# Side-chain swaps in a nanobody against a YqcC-like protein

Our target is a bacterial YqcC-like domain-containing protein.

Target sequence: MNPTEQPQDGEIAGNPYDELRALLARLEATMKAADLWRMDTPSPQAFMSVEPFCVDRMDMGQWLRFVFIARLQALCDARAPFPAKCEVAPAIEAWLKDARPERRVAMTEVIREIDTLITTH

Starting nanobody: EVKLVESGGGLVQPGGSLRLSCAASGRTDIDDRTGWYRQTPGKQRDLVAGIWRDGSAVYGDSVKGRFTISRDNTKNTVYLQMNSLKPEDTAVYYCAAVHHNAFTGLGERYWGQGTQVTVSS

Backbone model:
């Protein structure tokens, strides 16, 4: 039996850009609930950092808001191809290693879902 | 590897204008950020302006309102329009490309060879 040849009535396959937008909205909400949603924009020099996650010039919450989310939203808006790899969740788990477990788990889970969506599409 | 070539420097009177160009070649499809720096003898390079692939821009405080950074993605070229030039703008201007992979957090920077701007009577 070849299941890939059956025509389907039913819902159309999901749009990965809509899935990503939903995950980004969930990440924003999770950051706000965890008191990690930074309001202060990094300095101009910080955006030209070459250190991992720009750690010399901004904190990880600033990187998540002003680099990661901003970049992924632009990718969605342009419907640009997904990169082959997204692997941010391990760094977030390490960053929050001393945070309350529920905050660390909530943050790591949403970012892991973003990593997986991008890496497997 | 990215190769950057600056052009457009020269001698100009105070109050004058110049337009610098930075043409990029090589692996530019993941270049999120391009910037202009300037350096006077004996000093470190200072960020003048930076621009993201989507056109978002940041400026150093001393050039806000006088300089405008822009990009033409079809030519892989970034421009710096410098108006109302002052003698203190005299410097070698360097283009820099920062490959910050928002999907892994890793980055590196590439420099051009520089173009001299001299603002003098």
């Amino acid at each position: 039996m070849n299941p890939t040849e059956q025509p389907q009535d039913g819902e159309i396959a999901g749009n990965p850009y809509d899935e990503l937008r939903a995950l980004l909205a969930r990440l924003e909400a999770t950051m706000k609930a965890a008191d990690l949603w930074r309001m202060d924009t990094p300095s101009p020099q910080a955006f030209m950092s070459v250190e991992p996650f720009c750690v010399d010039r901004m904190d990880m919450g600033q990187w998540l808001r002003f680099v990661f989310i901003a970049r992924l939203q632009a990718l969605c808006d342009a419907r640009a191809p997904f990169p082959a790899k997204c692997e941010v969740a391990p760094a977030i788990e390490a960053w929050l290693k001393d945070a309350r477990p529920e905050r660390r788990v909530a943050m790591t889970e949403v970012i892991r879902e973003i990593d997986t969506l991008i890496t497997t599409h | 590897e990215v190769k950057l070539v600056e052009s457009g420097g020269g001698l100009v009177q105070p109050g004058g204008s110049l337009r610098l160009s930075c043409a990029a070649s090589g692996r530019t499809d993941i270049d999120d950020r391009t910037g202009w720096y300037r350096q006077t003898p004996g000093k470190q390079r200072d960020l003048v302006a930076g621009i993201w692939r989507d056109g978002s821009a940041v400026y150093g405080d001393s050039v806000k309102g006088r300089f405008t950074i822009s990009r033409d993605n079809t030519k892989n070229t970034v421009y710096l329009q410098m108006n109302s030039l002052k003698p203190e703008d005299t410097a070698v201007y360097y283009c820099a490309a920062v490959h910050h992979n928002a999907f892994t957090g890793l980055g590196e920077r590439y420099w051009g060879q520089g173009t001299q701007v001299t603002v003098s009577s």

Every structure and outcome here is a computed prediction, untested by experiment.

## CDR2 and the target's Pro44 to Met48 stretch

We begin with two CDR2 swaps, Trp52 to Phe and Val58 to Phe, numbering each chain sequentially. Together they are expected to help greatly, and they become our baseline. Position 52 still rests against the target's Phe47, while position 58 extends its reach from target Pro44 to Gln45 and Met48. A ring at 58 plausibly covers this helical patch better than a short valine, though we cannot credit either swap alone.

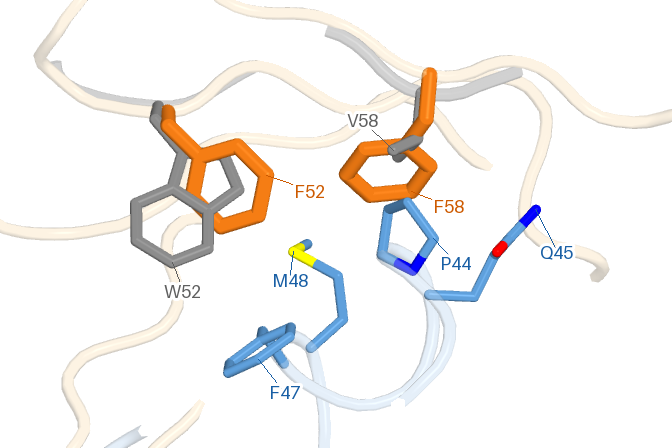
Trp52 to Phe and Val58 to Phe by target Pro44, Gln45, Phe47 and Met48, with old side chains gray (overlaid on the new pose), new ones orange and the target blue. The close-ups each come from a single predicted structure, whose polar contacts are dashed; the discussion ignores those that don't recur across predictions.

Next, in CDR3, come Gly105 to Ile and Gly107 to Tyr. These are expected to hurt badly, so the baseline stands. Position 105 loses its backbone hydrogen bond with target Phe53, position 107 still only grazes target Val50, and the pose shifts. Glycine may allow a loop shape that bulkier residues resist.

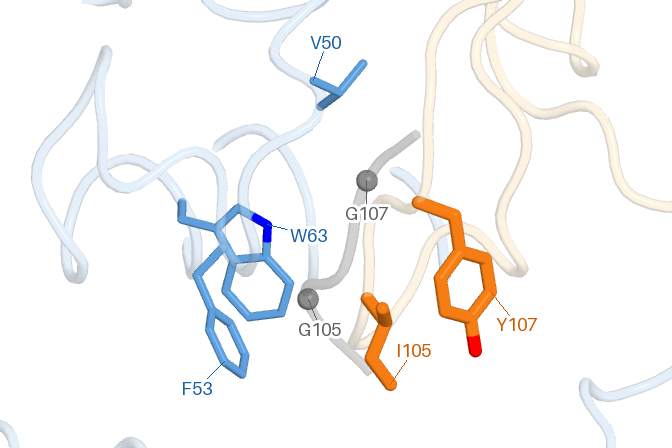
Gly105 to Ile and Gly107 to Tyr, with target Val50, Phe53 and Trp63.

## The CDR loops around target Phe47 and Val50

Now take Arg33 to Val in CDR1. This swap is expected to help, and we carry it forward. Valine gives up arginine's hydrogen bond to the backbone of target Phe47, but lies against both that residue and Met48. The binder's His100 picks up a bond to the same backbone, releasing one to target Trp63. A compact, nonpolar side chain seems to suit this greasy spot.

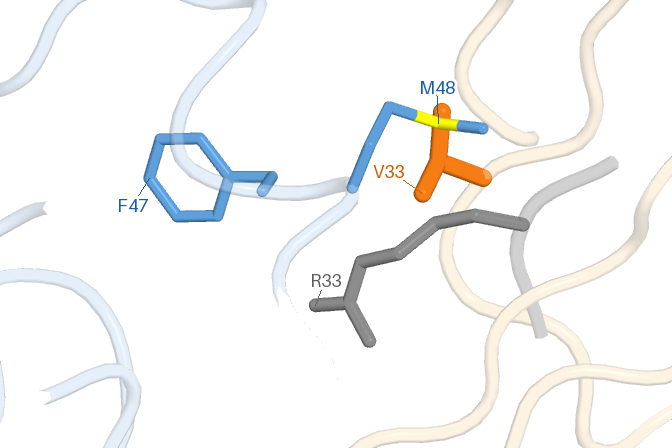
Arg33 to Val beside target Phe47 and Met48.

Back in CDR3, His100 to Asn with Leu106 to Ser is expected to hurt a great deal, and we keep neither. Histidine hydrogen-bonds to the target's Phe47, Ser49 and Arg71 and leans on Cys54, whereas asparagine holds no lasting contact. Serine loses leucine's contact with target Pro52. Both replacements may simply be too short.

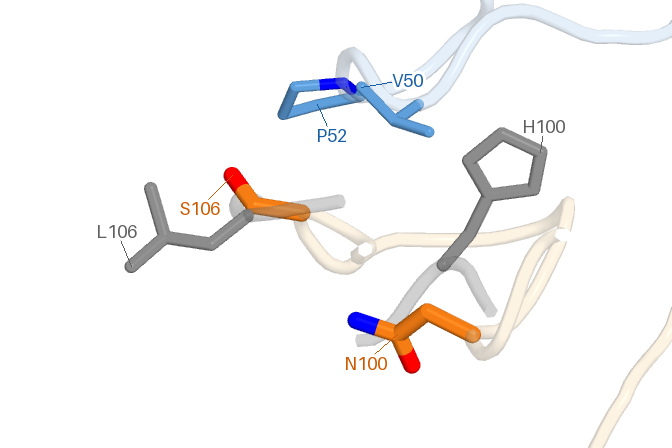
His100 to Asn and Leu106 to Ser near target Val50 and Pro52, with the old binder overlaid on the new pose.

The next step pairs Asn101 to Asp with Gly107 to Ala, also in CDR3. We expect no real difference, and the baseline stays. Position 101 loses a faint touch on target Trp63, and alanine's methyl group settles against target Val50. Both changes look peripheral.

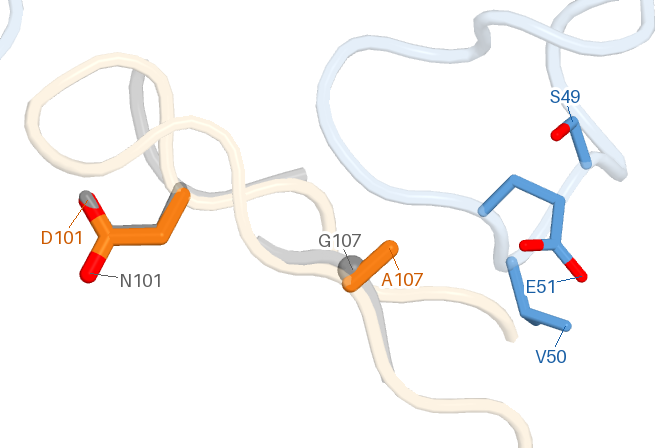
Asn101 to Asp and Gly107 to Ala, with target Ser49, Val50 and Glu51.

What about Phe58 to Leu in CDR2? It is expected to hurt, so phenylalanine remains. The ring covers the target's Pro44, Gln45 and Met48, while leucine merely skims the latter two, and the binder's Phe52 comes off target Phe47. Being hydrophobic is apparently not enough here; the ring's breadth seems to matter.

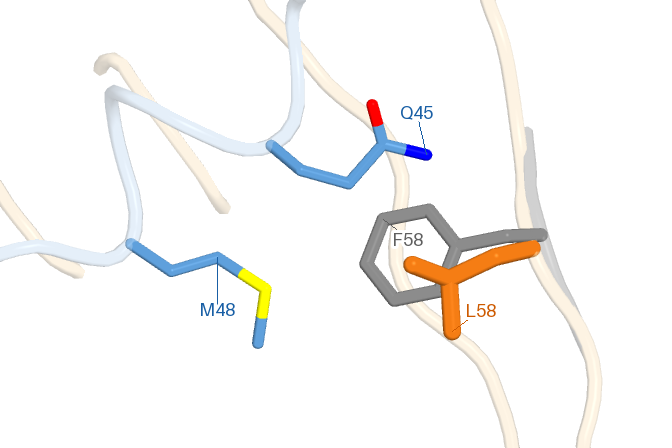
Phe58 to Leu by target Gln45 and Met48, with the old binder overlaid on the new pose.

Arg53 to Ser in CDR2, together with Gly107 to Ala, is expected to change little and is set aside. Neither residue at binder position 53 engages the target steadily. Alanine again meets target Val50, while the binder's Arg109 loses its hydrogen bond to the backbone of target Met48.

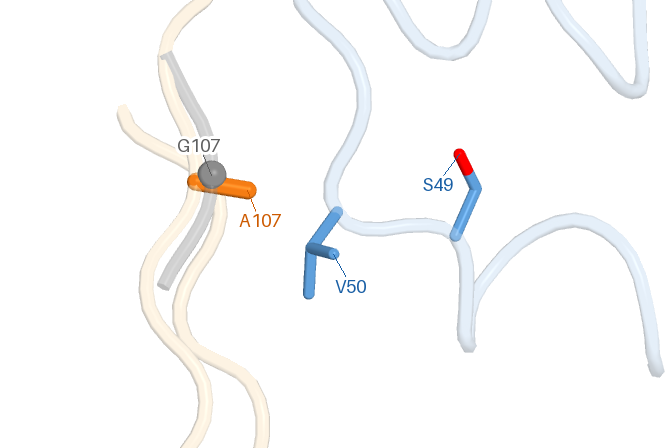
Gly107 to Ala beside target Ser49 and Val50.

Here is His100 to Tyr on its own. We expect it to hurt severely, and histidine stays. Tyrosine keeps contact with target Cys54, reaches Val67 and hydrogen-bonds to Trp63, but gives up the bonds to the target's Phe47, Ser49 and Arg71. The longer ring probably cannot reproduce histidine's geometry, and its new contacts do not make up the difference.

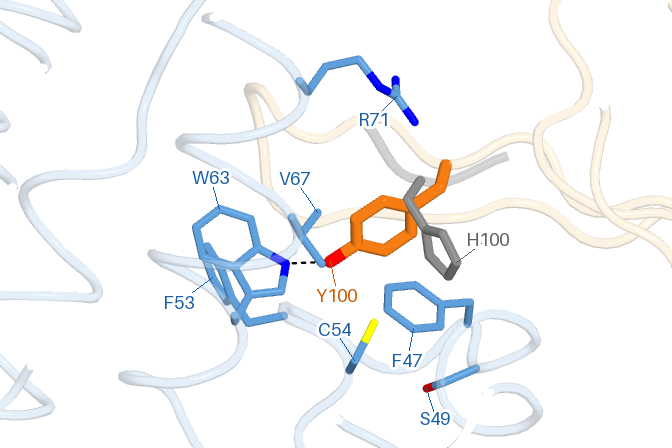
His100 to Tyr among target Phe47, Ser49, Cys54, Trp63, Val67 and Arg71.

Further along CDR3, Glu108 to Val is expected neither to help nor to hurt, so we move on without it. Either side chain only brushes target Val50, which suggests that the charge here matters little.

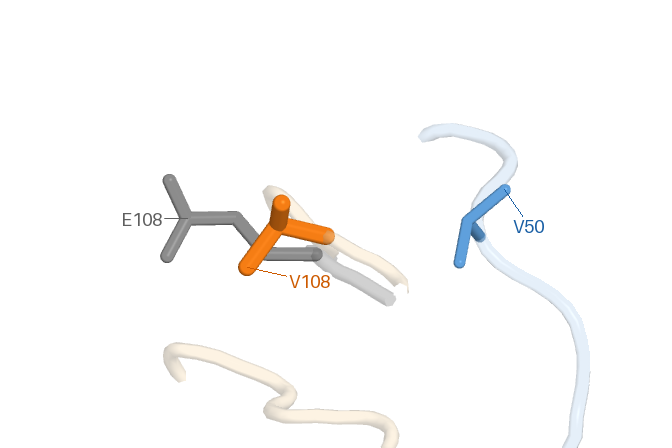
Glu108 to Val near target Val50.

## The CDR3 tip and the surface around target Arg71

Now we combine Asp31 to Ile in CDR1 with Thr104 to Ile in CDR3. The pair is expected to help and joins the baseline. Position 31 has no stable contact before or after. Position 104 stays at the margin near target Phe53, trading a light touch on Val88 for Lys85 and Glu87. Nearby, the binder's Phe103 gains contact with target Arg71, and His100 stops leaning on target Phe47. These contacts do not clearly explain the gain.

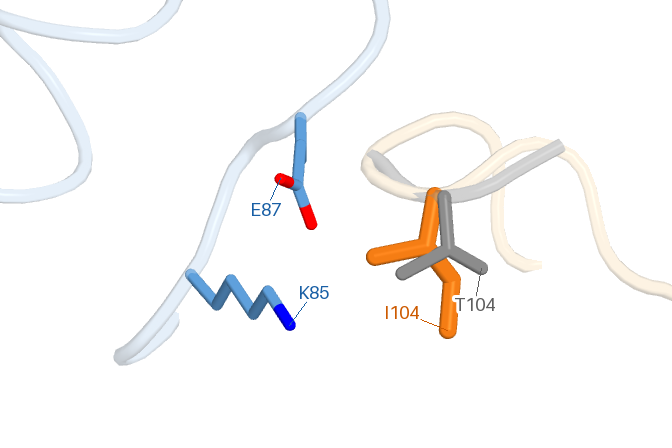
Thr104 to Ile near target Lys85 and Glu87.

In the same loops, Asp32 to Ser and Ile104 to Ala are expected to hurt sharply, and both are dropped. Neutral serine cannot keep aspartate's salt bridge with target Arg71, and alanine retains only a glancing contact with target Phe53. The lost charge pair is a likely cause, although this step does not isolate it.

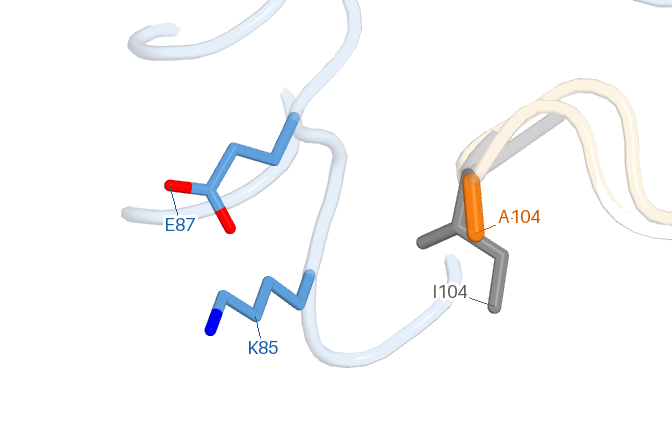
Ile104 to Ala near target Lys85 and Glu87.

Consider Phe103 to Pro, in the middle of CDR3. This one is expected to hurt heavily, leaving the baseline as it is. Phenylalanine nestles among the target's Arg71, Leu72, Leu75, Pro83, Cys86 and Ile118, and its backbone hydrogen-bonds with that of Glu87. Proline just grazes target Lys85. With no aromatic ring and no backbone NH, it seems ill equipped for this largely hydrophobic pocket.

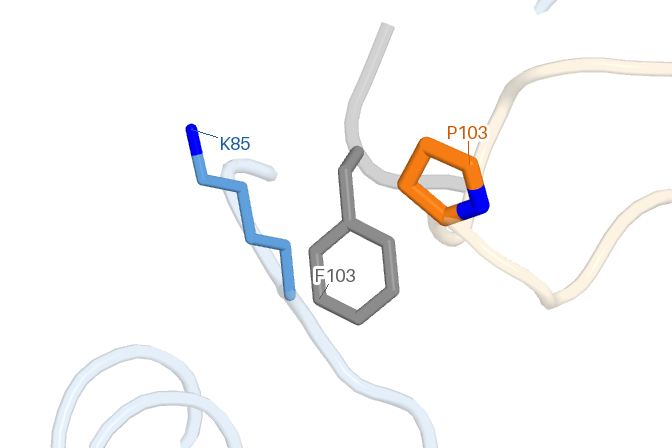
Phe103 to Pro near target Lys85, with the old binder overlaid on the new pose.

## Across the interface, from target Pro44 to Glu87

For Leu106 to Glu with Gly107 to Ala, the expected effect is about neutral, and we adopt neither. Glutamate loses leucine's contact with target Pro52, while alanine sits against target Val50. Either the leucine contact is dispensable or the small gains offset its loss.

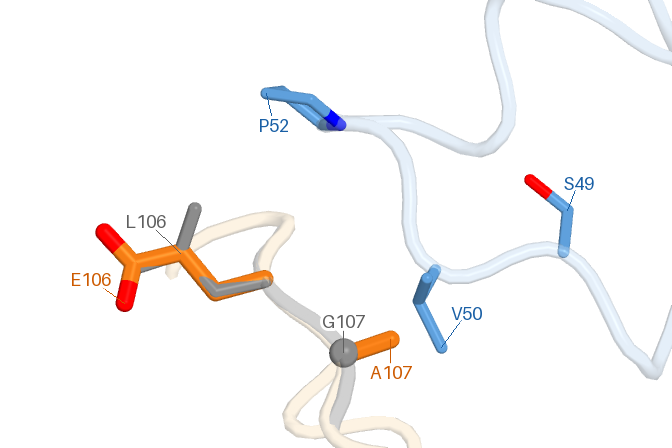
Leu106 to Glu and Gly107 to Ala, with target Ser49, Val50 and Pro52.

The next step spans CDR2 and CDR3, with Phe58 to Val and His100 to Val. It is expected to hurt greatly, so the baseline holds. The complex can no longer be placed reliably, and we cannot read new contacts. Presumably it is costly to remove both the ring over target Pro44 to Met48 and the side chain that bonds to target Phe47.

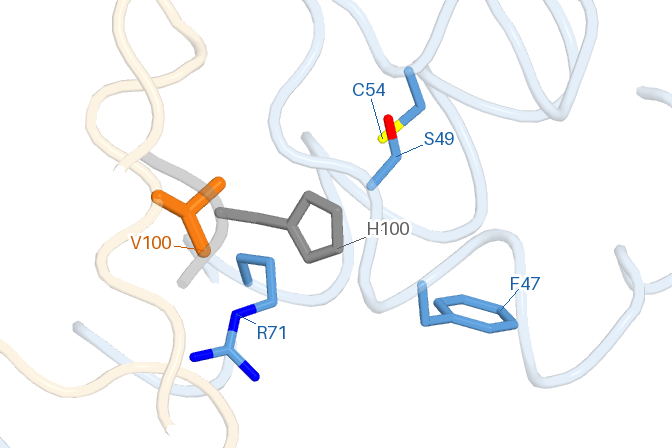
His100 to Val, with target Phe47, Ser49, Cys54 and Arg71.

Returning to CDR1, Val33 to Ile is expected to leave things much the same, and valine stays. In this baseline valine touches target Met48, and isoleucine reaches Phe47 as well. The site appears content with either branched, nonpolar residue.

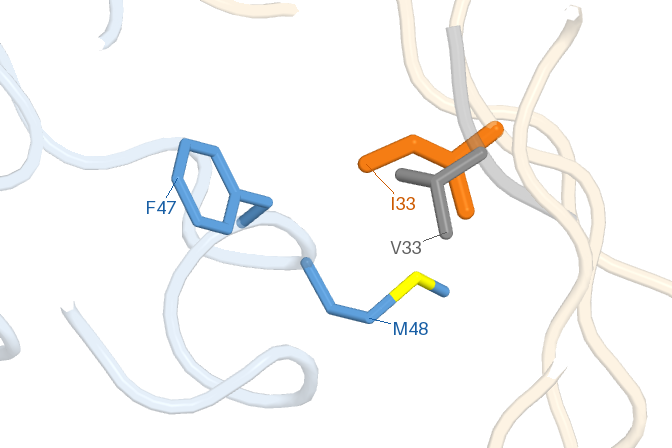
Val33 to Ile beside target Phe47 and Met48.

Then come Phe58 to Met and Phe103 to Val, which we expect to hurt badly and do not keep. Methionine holds the target's Pro44 and Met48 but loses Gln45. Valine contacts only target Cys86 and Glu87, leaving most of the pocket empty, and the binder's Asp32 and His100 lose their bonds to target Arg71. The vacated pocket may be the larger problem, but the swaps come together.

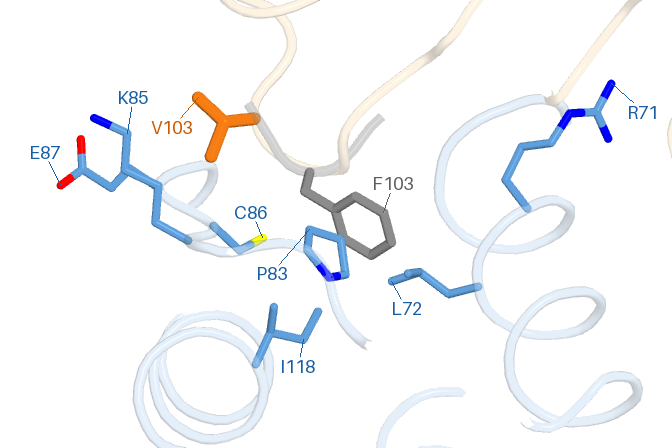
Phe103 to Val among target Arg71, Leu72, Pro83, Cys86, Glu87 and Ile118.

Take two CDR3 neighbours, Gly107 to Trp and Glu108 to Met. They are expected to hurt a lot, and the baseline is unchanged. The original residues only skim target Val50, and the variant gives no trustworthy arrangement to inspect. Since alanine is tolerated at 107 and tyrosine appears in another poor variant, crowding there is a reasonable guess.

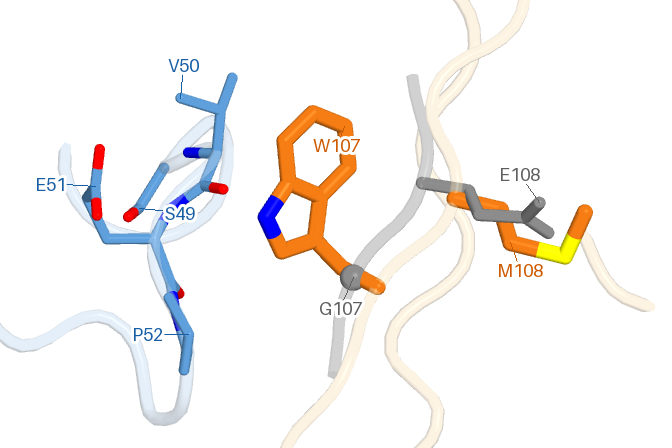
Gly107 to Trp and Glu108 to Met, with target Ser49, Val50, Glu51 and Pro52.

Now pair His100 to Gln with Phe103 to Leu. This step is expected to hurt severely and is not carried forward. Glutamine preserves the hydrogen bond to the backbone of target Phe47, but the link to target Arg71 goes. Leucine touches only target Pro83 and loses the backbone bond with Glu87. Even these chemically mild swaps seem unable to seat the loop in the same way.

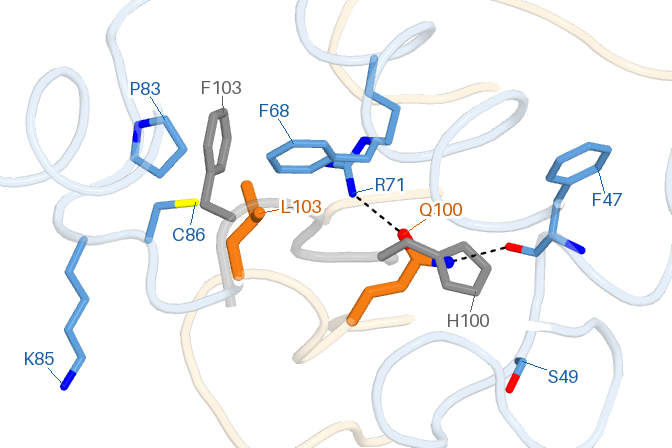
His100 to Gln and Phe103 to Leu, with target Phe47, Ser49, Arg71, Pro83 and Cys86.

## The interface as a whole

The best design in the series carries Asp31 to Ile, Arg33 to Val, Trp52 to Phe, Val58 to Phe and Thr104 to Ile. Relative to the start, these swaps are expected to help greatly, and the interface is predicted with confidence.

Final nanobody: EVKLVESGGGLVQPGGSLRLSCAASGRTDIIDVTGWYRQTPGKQRDLVAGIFRDGSAFYGDSVKGRFTISRDNTKNTVYLQMNSLKPEDTAVYYCAAVHHNAFIGLGERYWGQGTQVTVSS

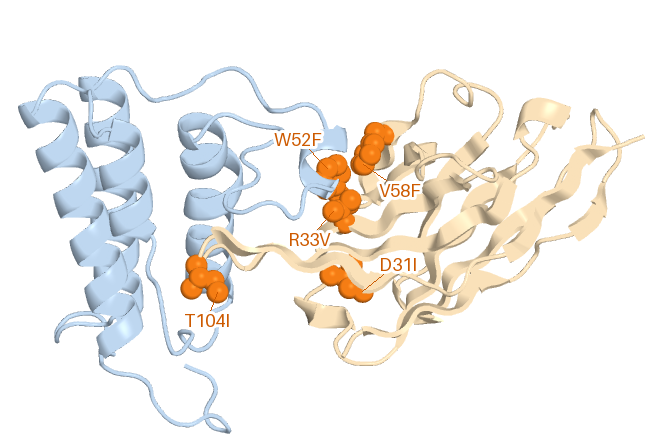
The final complex, with the target pale blue, the binder pale orange and side chains that differ from the start as orange spheres.

So what does this target want? The predictions favor an aromatic ring at each of two sites: binder Phe103 in the pocket around target Leu72, Leu75 and Ile118, and binder Phe58 across target Pro44, Gln45 and Met48. Beside that second site, they favor valine or isoleucine at binder position 33, with Phe52 resting on target Phe47.

For polar contacts, they favor keeping the binder's His100 between target Phe47 and Arg71. Paired swaps also suggest retaining an acidic residue at 32 opposite that arginine, and Gly105 for its backbone bond with target Phe53. The isoleucines at 31 and 104 are favored together, for unclear reasons.

Binder positions 53, 101, 106 and 108 look more forgiving. What the predictions discourage is shrinking the rings at 58 and 103, replacing His100, or putting bulky side chains at 105 and 107.